Side-chain swaps in a nanobody modelled against a MaoC family dehydratase

An arginine on a strand of the target, a MaoC family dehydratase from Haloarculaceae, meets both the framework and the binding loops of the starting nanobody. All structures and binding effects described here come from computation, and none has been measured.

Target: MESTGLDDNRINVGDRVTFSKTVSERDVKRFATASGDTNRLHLDEEYASQTRFGRRIVHGTLVCGLISAALARLPGVTIYLSQDLSFLKPAEVDDRLTAVCEVATDLGRNKYQLTTDVLDEDGDRLIEGQAAVLIDETPESGRVMVETLADS

Starting nanobody: QVQLVESGGGLVQAGGSLRLSCAASGNISDIGLWGWYRQTPGSQRELVATIFRSKYKDAGNTNYVDSVKGRFTISGDNAKNTVYLQMSSLKPEDTAVYYCNLIQVRDGDEEDEEYWGQGTQVTVSS

Predicted complex (target, then binder):
């Protein structure tokens, strides 16, 4: 299907992964339940209409989840080490958002630093940031490395 | 499904200019992440410039590798499904095969589709 060039199993500076999603009212309600962040700003249209935003907005941390989804598309097992980010613009319910993550630095020993942006359909950045990840090999039989981590 | 065709390469003197074009044909998604990469023999492919494009705007978020900032400009034309790389103040170290890349951004669990052109040679003589 898709190819990144000469070596499909290797991560190179300049490689990109994306994840796009229309964030629905149902998604917001599910996230509120799962996270415990039931702020009326996200859930109650009448309440939100009286705020500076004028309408409901998506949890900033739900929007960040798209970054995690994009990073998981790197080849191998993505271990999320750190994240630095700024929120630049709120997302509204039903916005289609795209996380774009670009490998900026090969840190050695299978660690990489990526830029991590989230953009709306107009190309405006809602989030800018950077992440560090560790990429482990995909388990052959699904037993060795994952079981060891779970025991610790 | 999608084919990308680069054009506009060639031989140019240092300090000169070229405009590369990448035309896409086929079923183009509403959102695409376009890029220009370049490669010399024996080296890894280098990202040069990117543009995030949607069917709603011709202008989009752009990024450049440091070595080309101020000299190269990436832009697009949604009506033609085409992106451009305007290259000015060219240097011998810009000599490479330039490849167009398109990531067709899909929603949710659908896998993104990535396409590459065949490349266009740019040679900058000193």

Numbering is sequential along each chain rather than following an antibody scheme. Swapped residues always belong to the binder. Each variant is made from and compared with the baseline, the best design so far.

The first variant has asparagine in place of Asp112 and tyrosine in place of Glu114, both in CDR3. Asp112 hydrogen-bonds to target Thr18 and forms a salt bridge with target Arg73, while Glu114 has no steady partner. Predicted affinity is higher, and this becomes the baseline. Asn112 gives up the salt bridge but bonds to the Thr18 backbone. Tyr114 lies against target Gly5 and Leu6 and bonds to the backbone of the arginine, Arg16. These backbone bonds plausibly outweigh the lost charge pair.

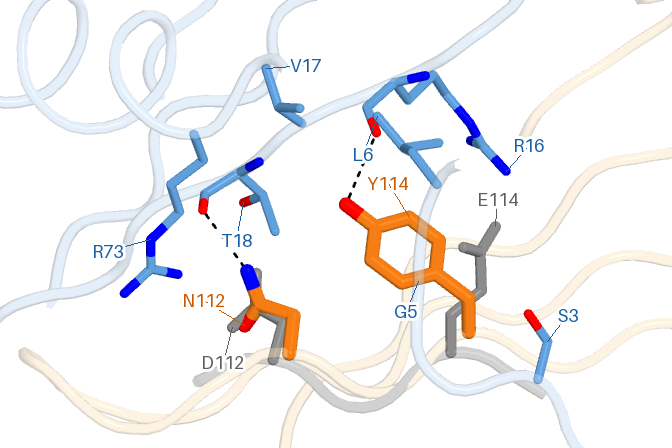
Asn112 and Tyr114 near target Arg16, Thr18 and Arg73, with old side chains gray, new ones orange and target residues blue. The close-ups each come from a single predicted structure, whose polar contacts are dashed; the description keeps to bonds found in a majority of the models.

The second variant puts glutamate in place of Lys57 in CDR2, with serine in place of Gly108, leucine in place of Asp109 and arginine in place of Tyr115 in CDR3. Lys57 rests on target Asp122, and Gly108 makes backbone bonds with target Ser20 and Arg73; the other two only graze the target. The modelled interface deteriorates sharply, leaving no reliable pose. Repulsion between Glu57 and Asp122 is one possible cause.

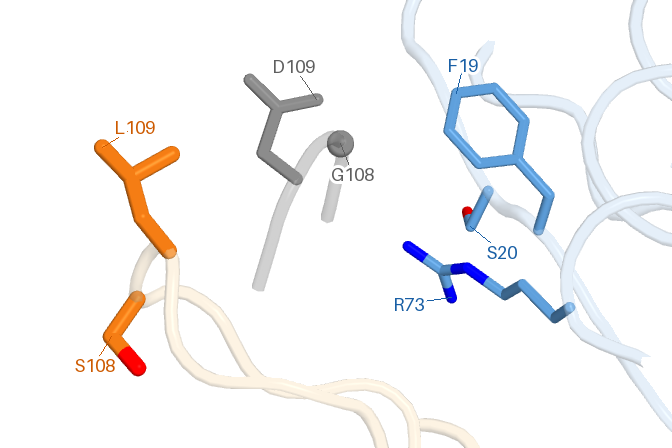
Ser108 and Leu109, overlaid on the earlier pose, near target Phe19, Ser20 and Arg73.

Next come threonine in place of Ile31 and tyrosine in place of Leu33 in CDR1, glycine in place of Ala59 in CDR2, and aspartate in place of Tyr114. On the target, Ile31 touches Arg96, Leu33 covers Thr18 and Val100, Ala59 brushes Asp122, and Tyr114 holds the Arg16 backbone. Predicted affinity is far lower, and the placement becomes uncertain. Losing nonpolar contact at several points may be responsible.

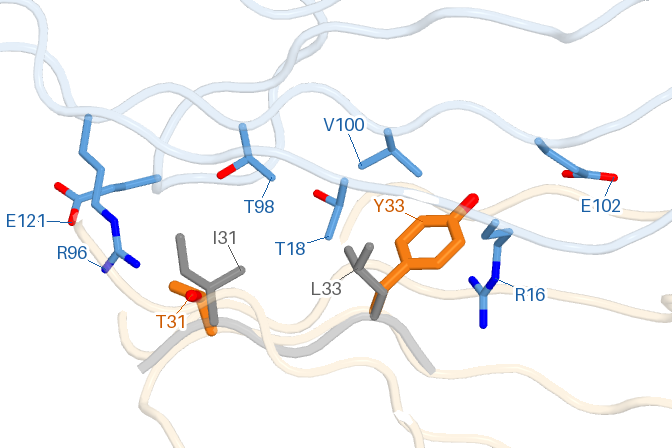
Tyr33 and Thr31, superimposed on the earlier pose, beside target Thr18, Arg96 and Val100.

Another variant has asparagine in place of Gln104 and tyrosine in place of Glu111, CDR3 positions without steady target contacts. The pair is expected to enhance affinity and joins the baseline. Tyr111 only skims target Arg73, and Asn104 remains unengaged. However, binder Val105 gains a backbone bond to target Arg96, and binder Asp107 engages target Lys21 and Thr22, so the benefit may come indirectly from a resettled loop.

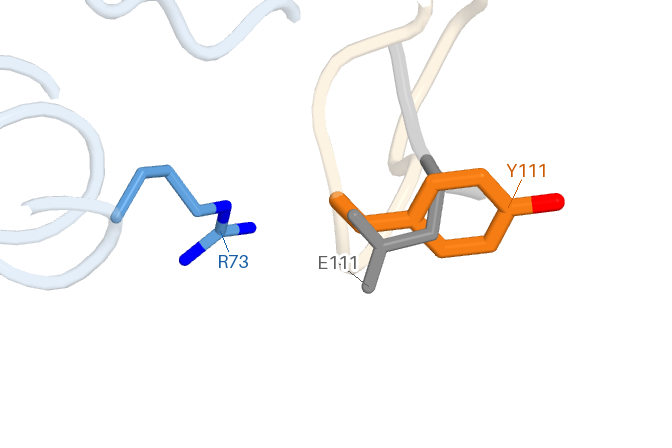
Tyrosine in place of Glu111, beside target Arg73.

Histidine in place of Leu33 is then paired with glutamine in place of Asn112. Both old residues contact target Thr18, and Leu33 also touches target Val100. Predicted affinity is essentially unchanged, so the baseline stays. His33 keeps the Val100 contact and bonds to target Arg16, while Gln112 retains the Thr18 backbone bond and reaches target Val17 and Arg73. The added contacts bring no evident net benefit.

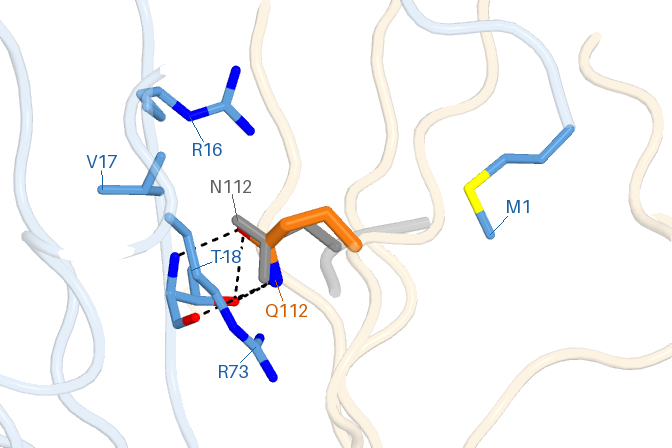
Glutamine in place of Asn112, near target Val17, Thr18 and Arg73.

The sixth variant has tryptophan in place of Leu33 and glutamate in place of Trp34. Leu33 sits on target Thr18 and Val100, and its CDR1 neighbour bonds through its backbone to target Arg16. These swaps are expected to reduce affinity greatly, and no dependable binding mode emerges. Tryptophan may be too bulky at 33, and removing the ring at 34 could unsettle the backbone that meets Arg16.

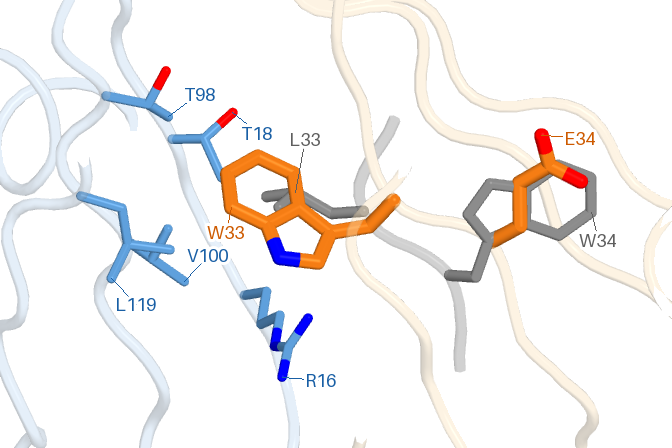
Trp33 and Glu34 near target Arg16, Thr18 and Val100.

The following variant combines serine in place of Leu33, proline in place of Gly35, arginine in place of Ala59 and glutamine in place of Asn101. Leu33 covers target Val100, Gly35 and Ala59 lightly touch target Arg16 and Asp122 respectively, and Asn101 in CDR3 hydrogen-bonds to Arg16. The modelled interface deteriorates badly, with no trustworthy pose. Proline's rigidity or a longer amide could disturb the fit around Arg16.

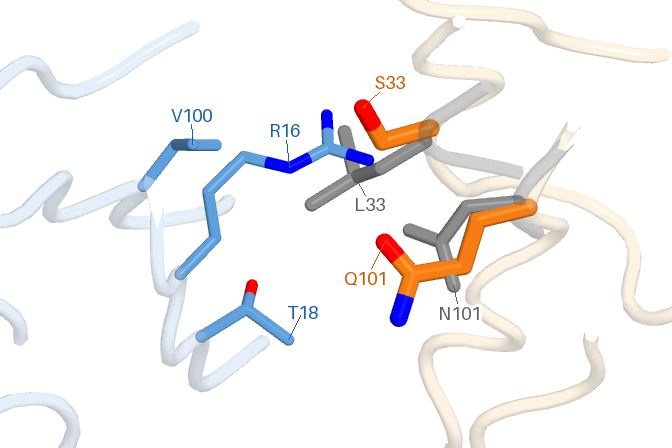
Ser33 and Gln101, laid over the earlier pose, near target Arg16, Thr18 and Val100.

Glutamate in place of Asp30, in CDR1, accompanies threonine in place of Asn112. Asp30 grazes target Arg96, and Asn112 bonds to the target's Thr18 backbone. Predicted affinity is lower. Yet Glu30 forms a salt bridge with Arg96, and Thr112 keeps the backbone bond while touching target Val17. Binder Phe52 loses contact with target Thr98, but the contacts offer no clear explanation.

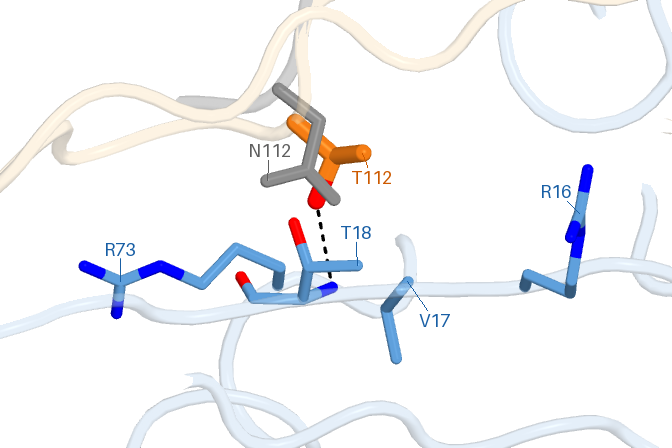
Threonine in place of Asn112, near target Val17 and Thr18.

The ninth variant has glutamate in place of Trp34 and tryptophan in place of Asn101, both of which bond to target Arg16. A large reduction in affinity is expected, and the binder finds no well-defined position. Replacing a small amide with a bulky ring may crowd the arginine, although Glu34 could also be responsible.

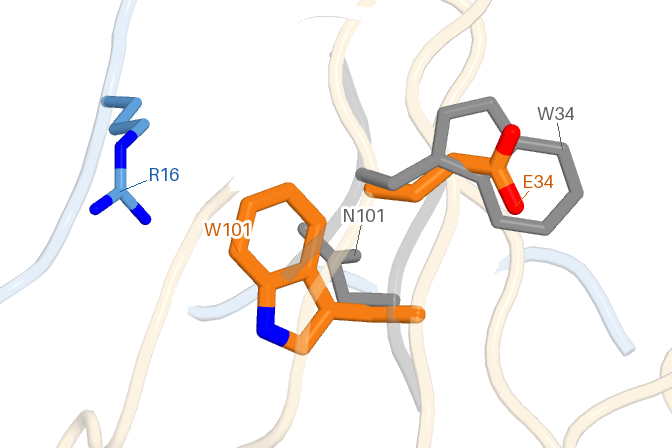
Trp101 and Glu34 beside target Arg16.

Methionine in place of Leu33 comes with valine in place of Tyr114. The leucine contacts target Thr18 and Val100, and the tyrosine bonds to the target's Arg16 backbone. Here predicted affinity is much lower. Met33 still touches Val100 and now meets Arg16, whereas Val114 merely brushes target Ser3 and Gly5. The missing backbone bond is the likelier cause, since valine has neither tyrosine's reach nor its hydroxyl.

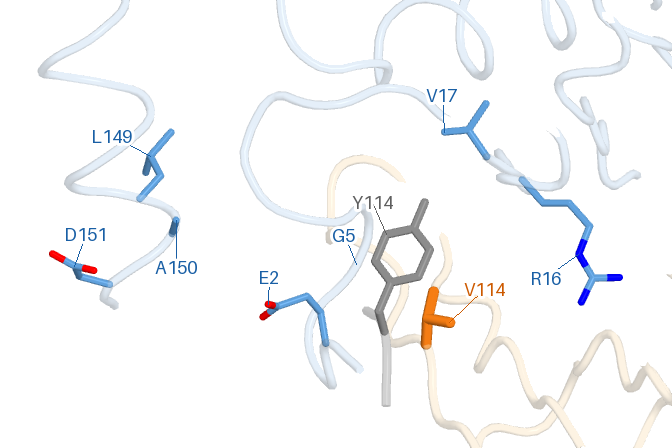
Valine in place of Tyr114, near target Gly5 and Arg16.

The next swaps are tyrosine in place of Phe52, in CDR2, and alanine in place of Gly108. Phe52 lies on target Thr98, Leu119 and Gly123, and Gly108 pairs backbones with target Ser20. The modelled interface deteriorates. Ala108 preserves that pairing and touches target Phe19 and Lys21, while Tyr52 leaves Thr98 and bonds to the backbone of target Asp120 and Glu121. Binder Ser54 and Val105 lose their bonds to target Glu121 and Arg96, suggesting that the added atoms displace useful neighbours.

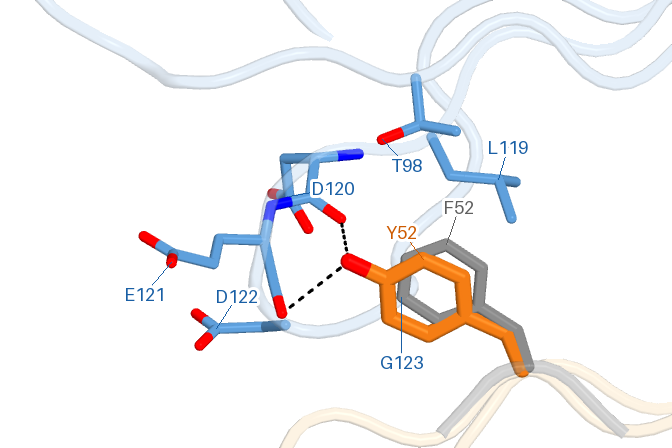
Tyrosine in place of Phe52, near target Leu119, Asp120 and Glu121.

The twelfth variant has glutamate in place of Asn101 and phenylalanine in place of Tyr114, each replacing a hydrogen-bond partner of target Arg16. Together they are expected to reduce affinity substantially. Glu101 forms a salt bridge with Arg16, and Phe114 touches target Leu6 but lacks the backbone bond. This suggests that tyrosine's hydroxyl matters, though confining a charged glutamate may also be costly.

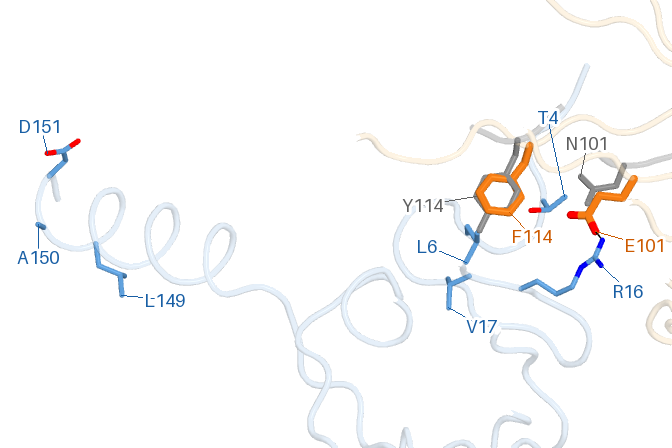
Phe114 and Glu101 near target Leu6 and Arg16.

Leucine in place of Ile103, in CDR3, is combined with glycine in place of Asn112. Ile103 leans on target Arg16, and Asn112 bonds to the target's Thr18 backbone. Predicted affinity is far lower, and the pose is unresolved. Glycine removes the amide and may loosen the loop, while leucine's different branching may fit the arginine less well.

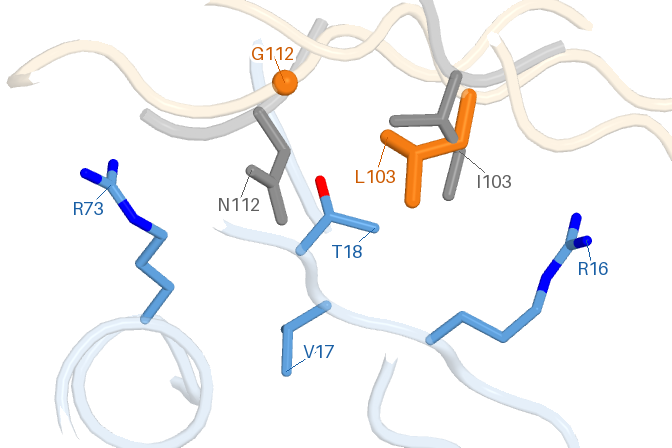
Gly112 and Leu103 near target Arg16, Val17 and Thr18.

Another variant has arginine in place of Tyr56 in CDR2, plus tyrosine in place of Arg106, glutamate in place of Asp109 and aspartate in place of Glu113 in CDR3. On the target, Tyr56 rests against Glu121, Arg106 skims Ser20 and Arg96, Asp109 bonds through its backbone to Arg73, and Glu113 has no steady partner. The modelled interface improves, and all four enter the baseline. Arg56 keeps the Glu121 contact and adds a salt bridge, while the others touch the target only lightly. Charge pairing with this acidic loop is a plausible but unisolated cause.

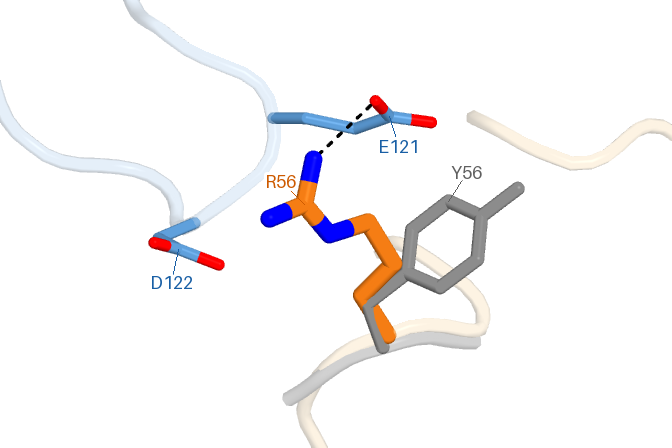
Arginine in place of Tyr56, beside target Glu121 and Asp122.

The fifteenth variant puts leucine in place of Lys57, leucine in place of Val105, lysine in place of Glu110 and isoleucine in place of Tyr114. The old residues respectively engage target Asp122, Thr18 and Arg96, Arg73 through a salt bridge, and Gly5 and the Arg16 backbone. Predicted affinity is markedly lower. Both leucines retain their partners, but Lys110 and Ile114 make no steady contact. Like charges facing at Arg73 and the lost tyrosine bond probably contribute.

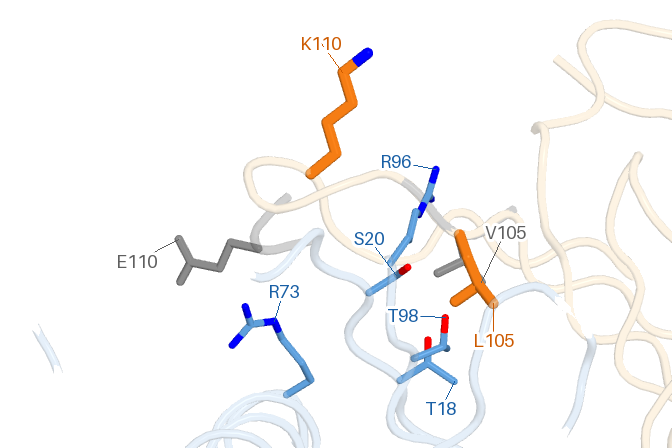
Leu105 and Lys110 near target Thr18, Arg73 and Arg96.

The best design overall is the fourteenth variant, carrying Arg56, Asn104, Tyr106, Glu109, Tyr111, Asn112, Asp113 and Tyr114. Its interface is confidently modelled, and its predicted affinity is far higher than at the start.

Final nanobody: QVQLVESGGGLVQAGGSLRLSCAASGNISDIGLWGWYRQTPGSQRELVATIFRSKRKDAGNTNYVDSVKGRFTISGDNAKNTVYLQMSSLKPEDTAVYYCNLINVYDGEEYNDYYWGQGTQVTVSS

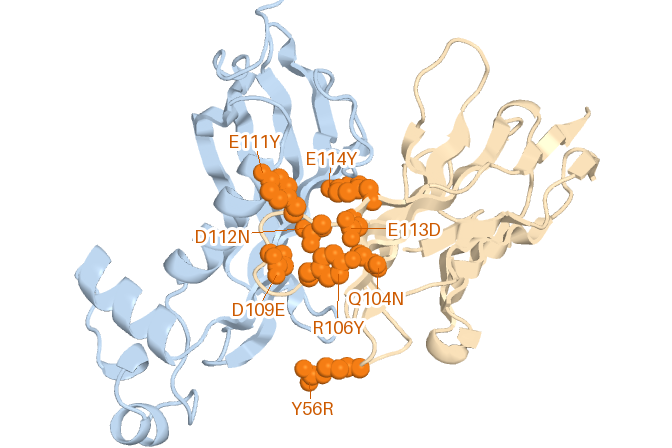
The final complex, with the target pale blue, the binder pale orange and side chains that differ from the start as orange spheres.

The predictions favor a binder that surrounds target Arg16 with the backbone of Trp34, a small amide at 101, isoleucine at 103 and tyrosine at 114. An amide at 112 suits the target's Thr18 backbone, and glycine at 108 pairs with target Ser20. Leucine at 33 and phenylalanine at 52 cover the patch around target Val100 and Leu119, with histidine at 33 tolerated alongside Gln112. Favored charges are positive at 56 and 57, facing target Glu121 and Asp122, and negative at 110, facing target Arg73. Although every swap was tested in combination, the predictions argue against replacing Tyr114, crowding Arg16, reversing these charges or assuming that any new salt bridge will help.